The target is a DUF2750 domain-containing protein from Gammaproteobacteria.

Target sequence: MTVELIGDRKFIHTIRDQDGVWVLLAGKEVYALPAECGRALPVWASSDEAEGFARKLNHQNNWSPVFVPLSNFLGTAWLGSPASQITDVLASPKYGHEALTYSAEELHAKLKT

The starting design is a 64-residue minibinder: MKKERRKKYAKEAFFFFDQRKGEEKKKAEELYVKFLRKNREEDEEGLLKKLFYFFKYLYKLFLN

This is the structural model for those sequences.
């Protein structure tokens, strides 16, 4: 048994238990980063983590944590359609640290079951 | 049972792209995407080495 398998279960478990994820928004704009084939979307398991990340951003935008219910997150605005251009998801990243990723397709499949 | 690992996203990207806007940010993002595509077959250690120099190059390109 590896520590990485336990970590994956905790992240997925928390999102299922709370029925959603936290993202950062500024108006209609979603905080996202460039990725090879689209965008990498940071998501957090708590508003405190998202707020902590946003506080470290040195930017003019007022990024605020917003809760996205799991049904919406799996829907066409987020992971449920390529139209969102989200190809990667960063699991609870910390500013200034390497972040672990899921592919959007992989995470969608894991959360749907 | 096979070991599952999540891919890593470079910490330098958070800092660099946070400090840029407009056309400069667009150019930097294009260069980063090209870098990722060029190095998609690189292992983690090799990629981290190249990322260090890549962002060092970007800083020089946009620092003035």
């Amino acid at each position: 048994m590896t520590v990485e398998l336990i970590g994956d279960r905790k992240f997925i478990h928390t999102i299922r238990d709370q029925d959603g994820v936290w993202v950062l928004l500024a108006g209609k704009e979603v905080y996202a980063l460039p990725a090879e084939c689209g965008r990498a979307l940071p998501v957090w398991a708590s508003s405190d983590e998202a707020e902590g990340f946003a506080r470290k951003l040195n930017h003019q935008n007022n990024w605020s944590p917003v809760f996205v219910p799991l049904s919406n997150f799996l829907g066409t605005a987020w992971l449920g359609s390529p139209a969102s251009q989200i190809t990667d998801v960063l699991a609870s990243p910390k500013y200034g640290h390497e972040a672990l990723t899921y592919s959007a397709e992989e995470l969608h499949a894991k959360l749907k079951t | 049972m096979k070991k599952e690992r999540r891919k890593k996203y470079a910490k330098e990207a958070f800092f660099f792209f946070d400090q840029r806007k407009g056309e400069e940010k667009k150019k930097a993002e294009e260069l980063y995407v090209k870098f990722l595509r060029k190095n998609r077959e690189e292992d983690e250690e090799g990629l981290l080495k190249k990322l260090f120099y890549f962002f060092k190059y970007l800083y020089k390109l946009f620092l003035n």

The site on the target includes a loop carrying L33, P34, A35, E36 and G38, and a stretch from Y95 to Y102 that passes from loop into strand. Strand residues A40 and L90 and helix residue F53 add nonpolar surface, while E4, D8 and E106 add negative charge.

Every structure here is predicted, and each mutation's effect is inferred from those predictions rather than measured. Mutations are made in the binder, always on the incumbent, the best design so far.

## Round 1: position 18

The mutation is D to V at position 18, in the first helix. The starting design has no reliable placement on the target, so D18 has no assignable contacts. The variant underperforms in silico and is also unplaced, leaving the cause unclear.

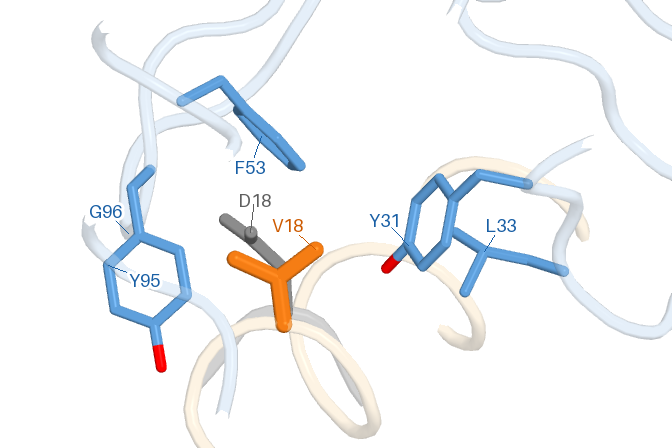
D to V at position 18, old binder overlaid on the new pose, with the old side chain gray, the new one orange, and target Y31, L33, F53 and Y95 blue. In every panel, a dashed line is a polar contact in that particular model; the description keeps to bonds found in a majority of the models.

## Round 2: positions 1 and 18

M to K at position 1, the chain's start, accompanies D to L at position 18. Neither original residue has known partners. The modelled interface deteriorates, with no dependable pose to implicate either mutation.

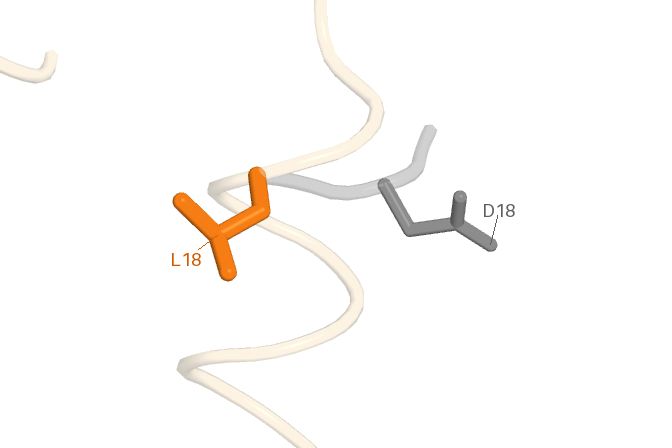
D to L at position 18, overlaid, with no target residue near enough to draw.

## Round 3: position 32

Y to H at position 32 shrinks a second-helix ring whose contacts are undefined. The incumbent outperforms this variant in silico. Placement stays uncertain, as does the reason.

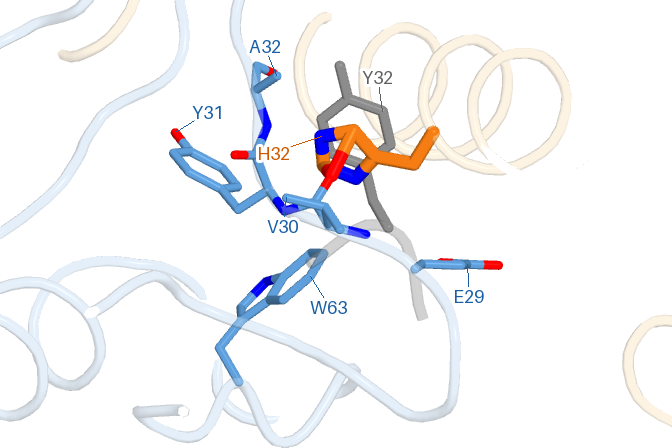
Y to H at position 32, overlaid, beside target E29 through A32 and W63.

## Round 4: position 17

F to E at position 17 swaps a first-helix aromatic, its partners unknown, for an acid. The modelled interface deteriorates, and no trustworthy contacts emerge to explain it.

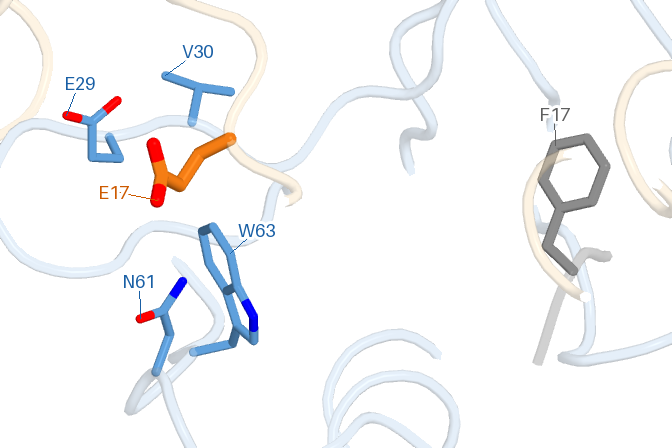
F to E at position 17, overlaid, with target E29, V30, N61 and W63.

## Round 5: position 29

E to N at position 29 removes a second-helix charge with no assigned partner. This design underperforms in silico, still without a settled pose to interpret.

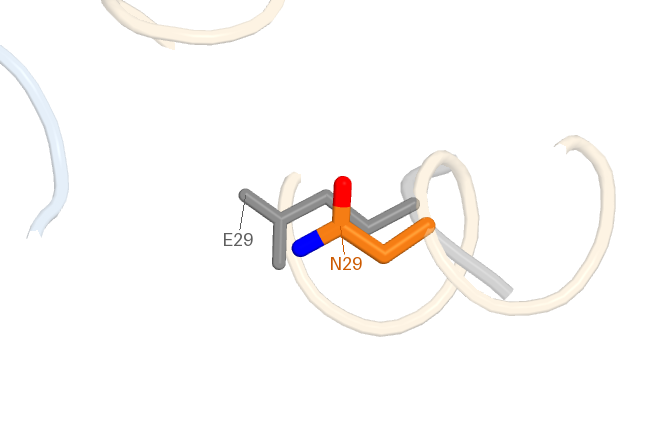
E to N at position 29, overlaid, with no target residue in drawing range.

## Round 6: position 37

R to N at position 37 shortens and neutralizes another second-helix residue of undetermined contacts. The modelled interface deteriorates, and the docking is too uncertain to say why.

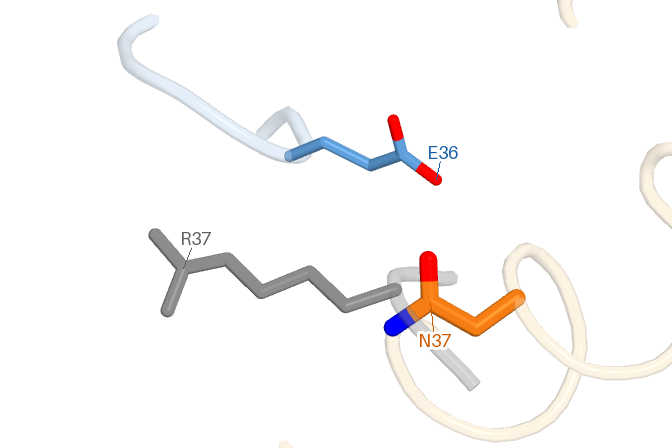
R to N at position 37, with target E36.

## Round 7: positions 9 and 29

Y to M at position 9, in the loop before the first helix, comes with E to L at position 29. Neither old residue can be located against the target. The pair underperforms in silico and remains unplaced, so the starting design stays the incumbent.

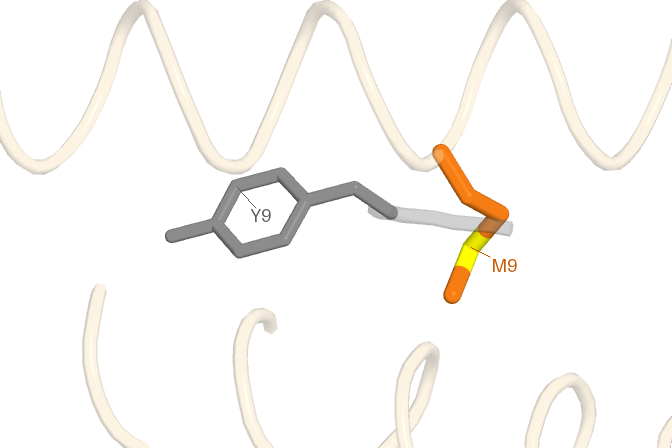
Y to M at position 9, overlaid, with no target residue close enough to show.

## Round 8: positions 15 and 33

F to E at position 15 and V to K at position 33 put a charge on each helix, replacing nonpolar residues without defined contacts. The variant outperforms the incumbent in silico by a wide margin, and both mutations carry forward.

The binder now has a clear pose. Its K33 hydrogen bonds to the backbone of target A35 and G38 and rests against E36, while its E15 only grazes target Y95. Lysine's long reach and terminal amine suit exposed backbone carbonyls, making K33 a plausible contributor, though removing F15 may also matter.

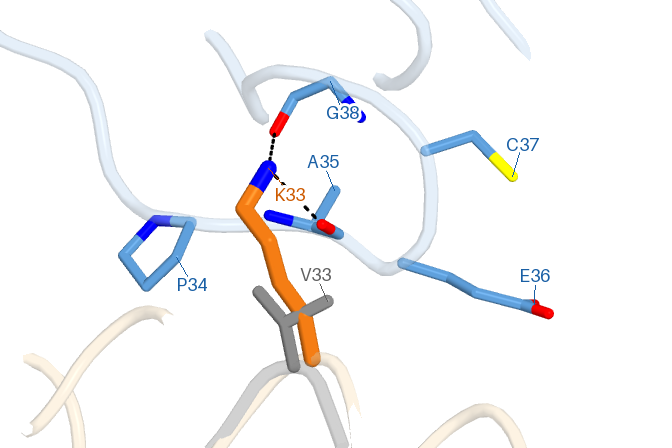
V to K at position 33, with target P34 through G38.

## Round 9: positions 29 and 33

E to D at position 29 shortens a residue lying against target P34, and K to M at position 33 replaces the lysine bonded to target A35 and G38. The modelled interface deteriorates sharply, and the defined pose disappears. Methionine's side chain cannot donate hydrogen bonds, a likely cause, but D29 may share responsibility.

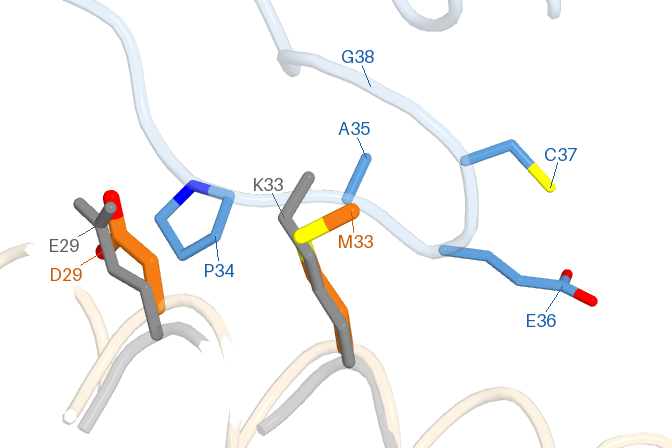
K to M at position 33 and E to D at position 29, with target P34 through G38.

## Round 10: positions 9 and 10

Y to F at position 9 is paired with A to Y at position 10, both in the binder's opening loop. Y9 nestles against target L33, A40, L90 and A99, hydrogen bonds to the P34 backbone, and pairs backbone to backbone with A99. Binder A10 has no consistent contact.

The variant underperforms heavily in silico. F9 retains only L33, L90 and the A99 backbone bond, and Y10 brushes target E98. Binder K8 gains a salt bridge to E98, while binder L48 leaves E98 and K33 loses its A35 bond. Either the missing hydroxyl or the added bulk could unsettle the loop.

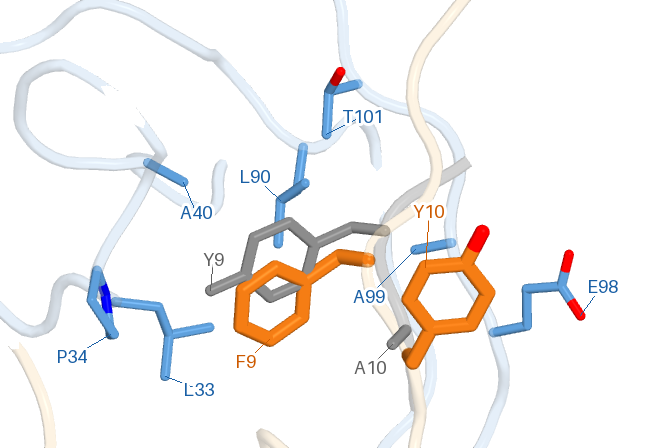
Y to F at position 9 and A to Y at position 10, with target L33, P34, L90, E98 and A99.

## Round 11: position 10

A to Q at position 10 enlarges that same noncontacting alanine, this time alone. A large deterioration of the modelled interface follows. Q10 skims target E98, which again gains binder K8 and loses binder L48. These shifts hardly explain the drop; the loop may need a small residue to hold its shape.

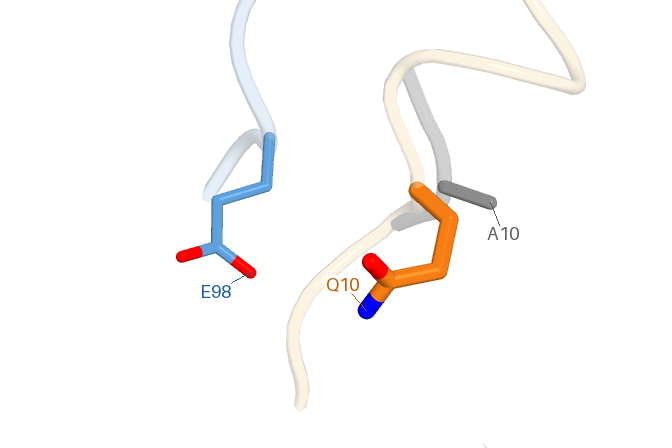
A to Q at position 10, with target E98.

## Round 12: positions 37 and 40

The mutations are R to K at position 37 and, in the following loop, R to A at position 40. Both arginines lean on target E36, and R40 forms a salt bridge with it. The incumbent far outperforms this variant in silico. K37 still meets E36, but the alanine scarcely reaches it. The lost salt bridge is the likeliest cause, although neither mutation is isolated.

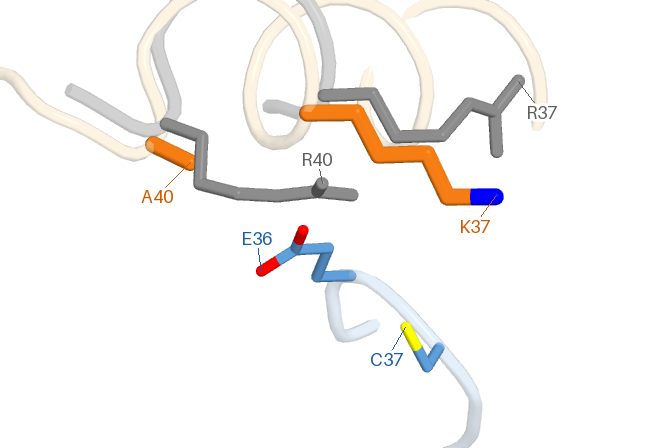
R to K at position 37 and R to A at position 40, with target E36 and C37.

## Round 13: position 9

Y to K at position 9 replaces the ring seated among target L33, A40, L90 and A99. The modelled interface deteriorates severely, and the binder can no longer be placed reliably. This nonpolar pocket probably offers no compensation for burying a charge.

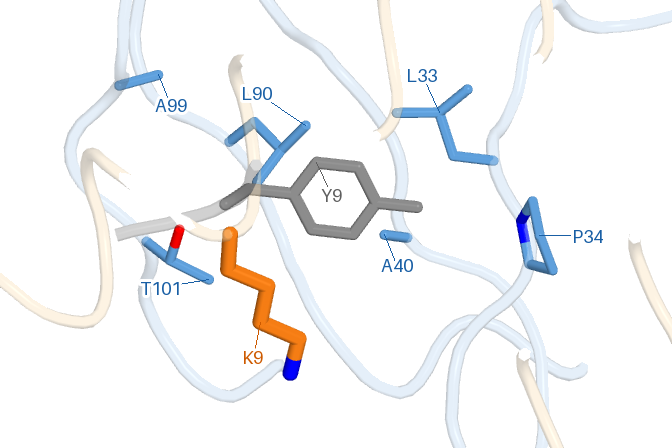
Y to K at position 9, with target L33, P34, A40, L90 and A99.

## Round 14: position 9

Y to F at position 9, now alone, removes the hydroxyl from the tyrosine bonded to target P34. The design underperforms in silico. F9 keeps target L33, L90 and A99 but loses A40 and the P34 bond, while binder F14 picks up A99. The ring appears to do part of the job and the hydroxyl to complete it.

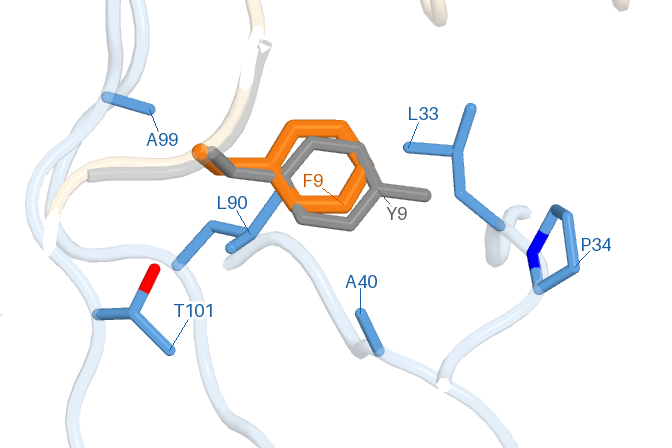
Y to F at position 9, with target L33, P34, A40, L90 and A99.

## Round 15: positions 8 and 9

K to H at position 8 changes a loop residue lying along target E98 and L100, and Y to M at position 9 replaces the pocket tyrosine. Together they underperform greatly in silico. H8 keeps both contacts, whereas M9 loses the P34 bond and the packing against A40 and A99. Binder D18 gains a hydrogen bond to target N61, and K33 loses its A35 bond. A poorly filled pocket seems the likelier cause, though H8 may contribute.

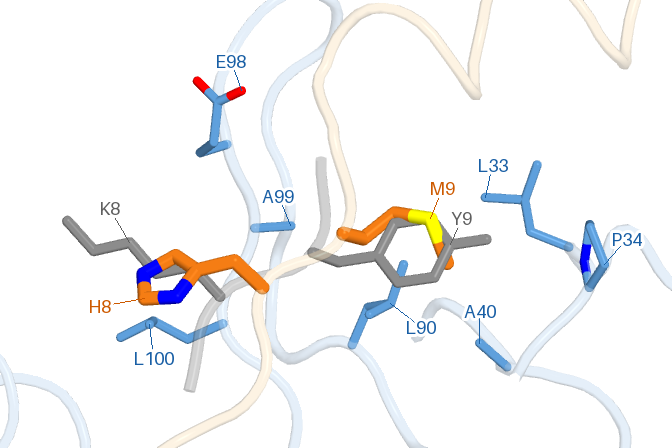
Y to M at position 9 and K to H at position 8, with target L33, P34, L90, E98 and L100.

## Round 16: position 15

E to K at position 15 reverses a charge in glancing contact with target Y95. The modelled interface is essentially unchanged, and the incumbent keeps E15. K15 is equally peripheral, suggesting that the sign of this charge matters little.

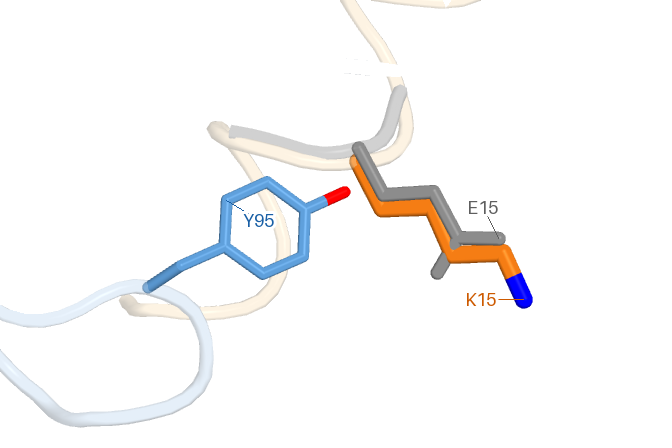
E to K at position 15, with target Y95.

## Round 17: position 14

F to I at position 14 trims a first-helix residue touching target L33, F53, L90 and Y95. The modelled interface improves, and I14 joins the incumbent.

Isoleucine contacts only F53 and Y95, but binder E15 now presses against Y95, D18 hydrogen bonds to it, and K8 forms a salt bridge with target E98. Binder Y9 and L48 stop packing against target A99 and E98, respectively. The smaller hydrophobe may let the helix settle closer to Y95.

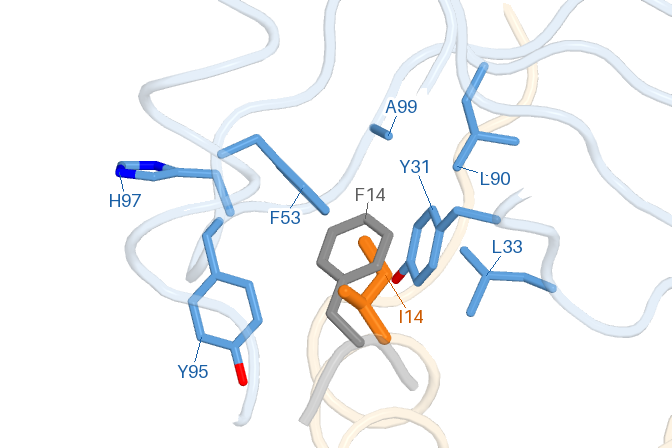
F to I at position 14, with target L33, F53, L90 and Y95.

## Round 18: position 20

R to L at position 20 removes a charge from the loop between the helices, where R20 makes no lasting target contact. The variant outperforms the incumbent in silico and replaces it. L20 also lacks a steady partner, and binder K33 loses its bond to target A35, so contacts do not explain the gain.

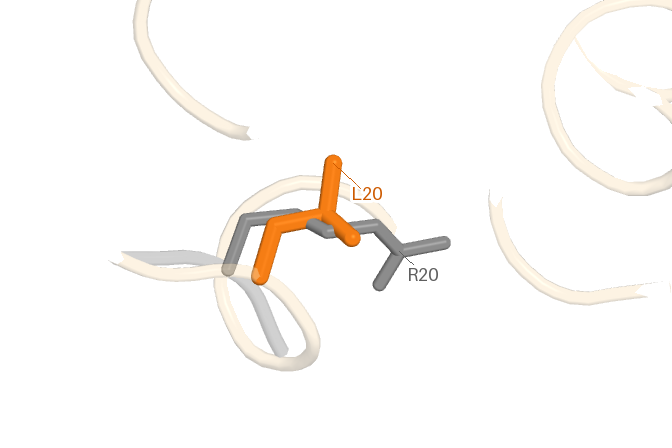
R to L at position 20, with no target residue near enough to draw.

## Round 19: position 9

Y to W at position 9 enlarges the residue touching target L33, A40 and L90 and bonding to P34 and A99. The modelled interface deteriorates. W9 holds no stable contact, though binder I14 gains L33. Binder R6 loses its bond to target T101, its salt bridge with E106 and its proximity to the like-charged K110. Tryptophan is probably too large for the pocket and displaces the loop.

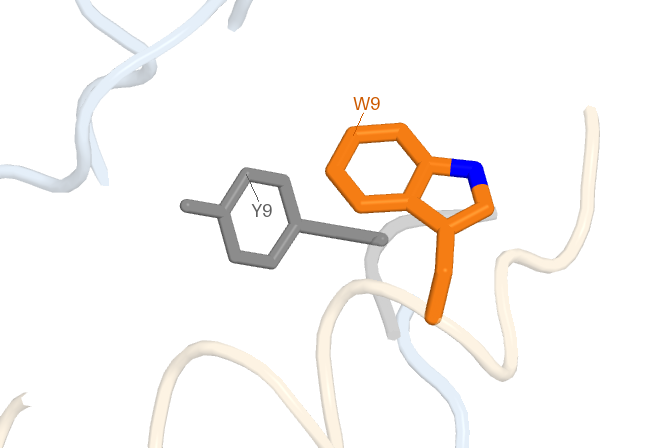
Y to W at position 9, overlaid, with no target residue in drawing range.

## The best design and what the target favors

The best design comes from round 18 and far outperforms the start in silico, with a confidently predicted interface. It carries F to E at position 15, V to K at position 33, F to I at position 14 and R to L at position 20.

Final sequence: MKKERRKKYAKEAIEFFDQLKGEEKKKAEELYKKFLRKNREEDEEGLLKKLFYFFKYLYKLFLN

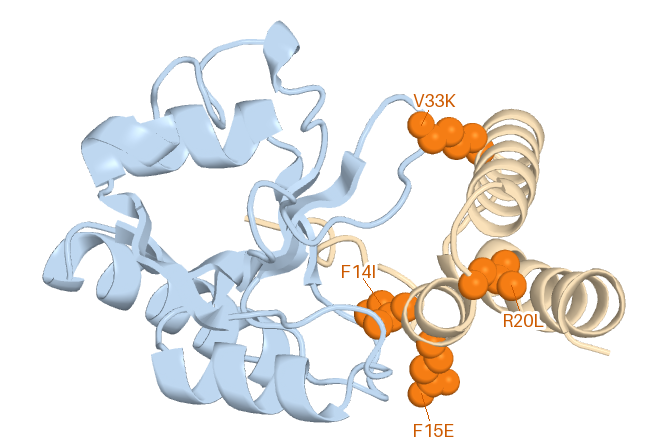
The final complex, target pale blue and binder pale orange, with side chains that differ from the start as orange spheres.

The predictions favor a binder loop that pairs with the backbone of target A99 and T101 and seats tyrosine at position 9 against L33, A40 and L90, bonded to P34. Position 10 does best kept small. In the model, binder R6 forms salt bridges with target D8 and E106, and binder K8 with E4 and E98.

On the helices, the predictions prefer isoleucine to phenylalanine at position 14, against target F53 and Y95. Binder D18 hydrogen bonds to target N58 and Y95, while binder F17, E29 and Y32 surround target P34. Lysine at position 33, bonded to the target G38 backbone, and arginine at position 40, paired with target E36, also appear favored, though the evidence comes from double mutations. Position 15 accepts either charge, and leucine is preferred to arginine at position 20 for unclear reasons.

For predicted binding, the changes to avoid are replacing Y9, enlarging A10, and stripping the basic side chains that face the target's A35 to G38 loop.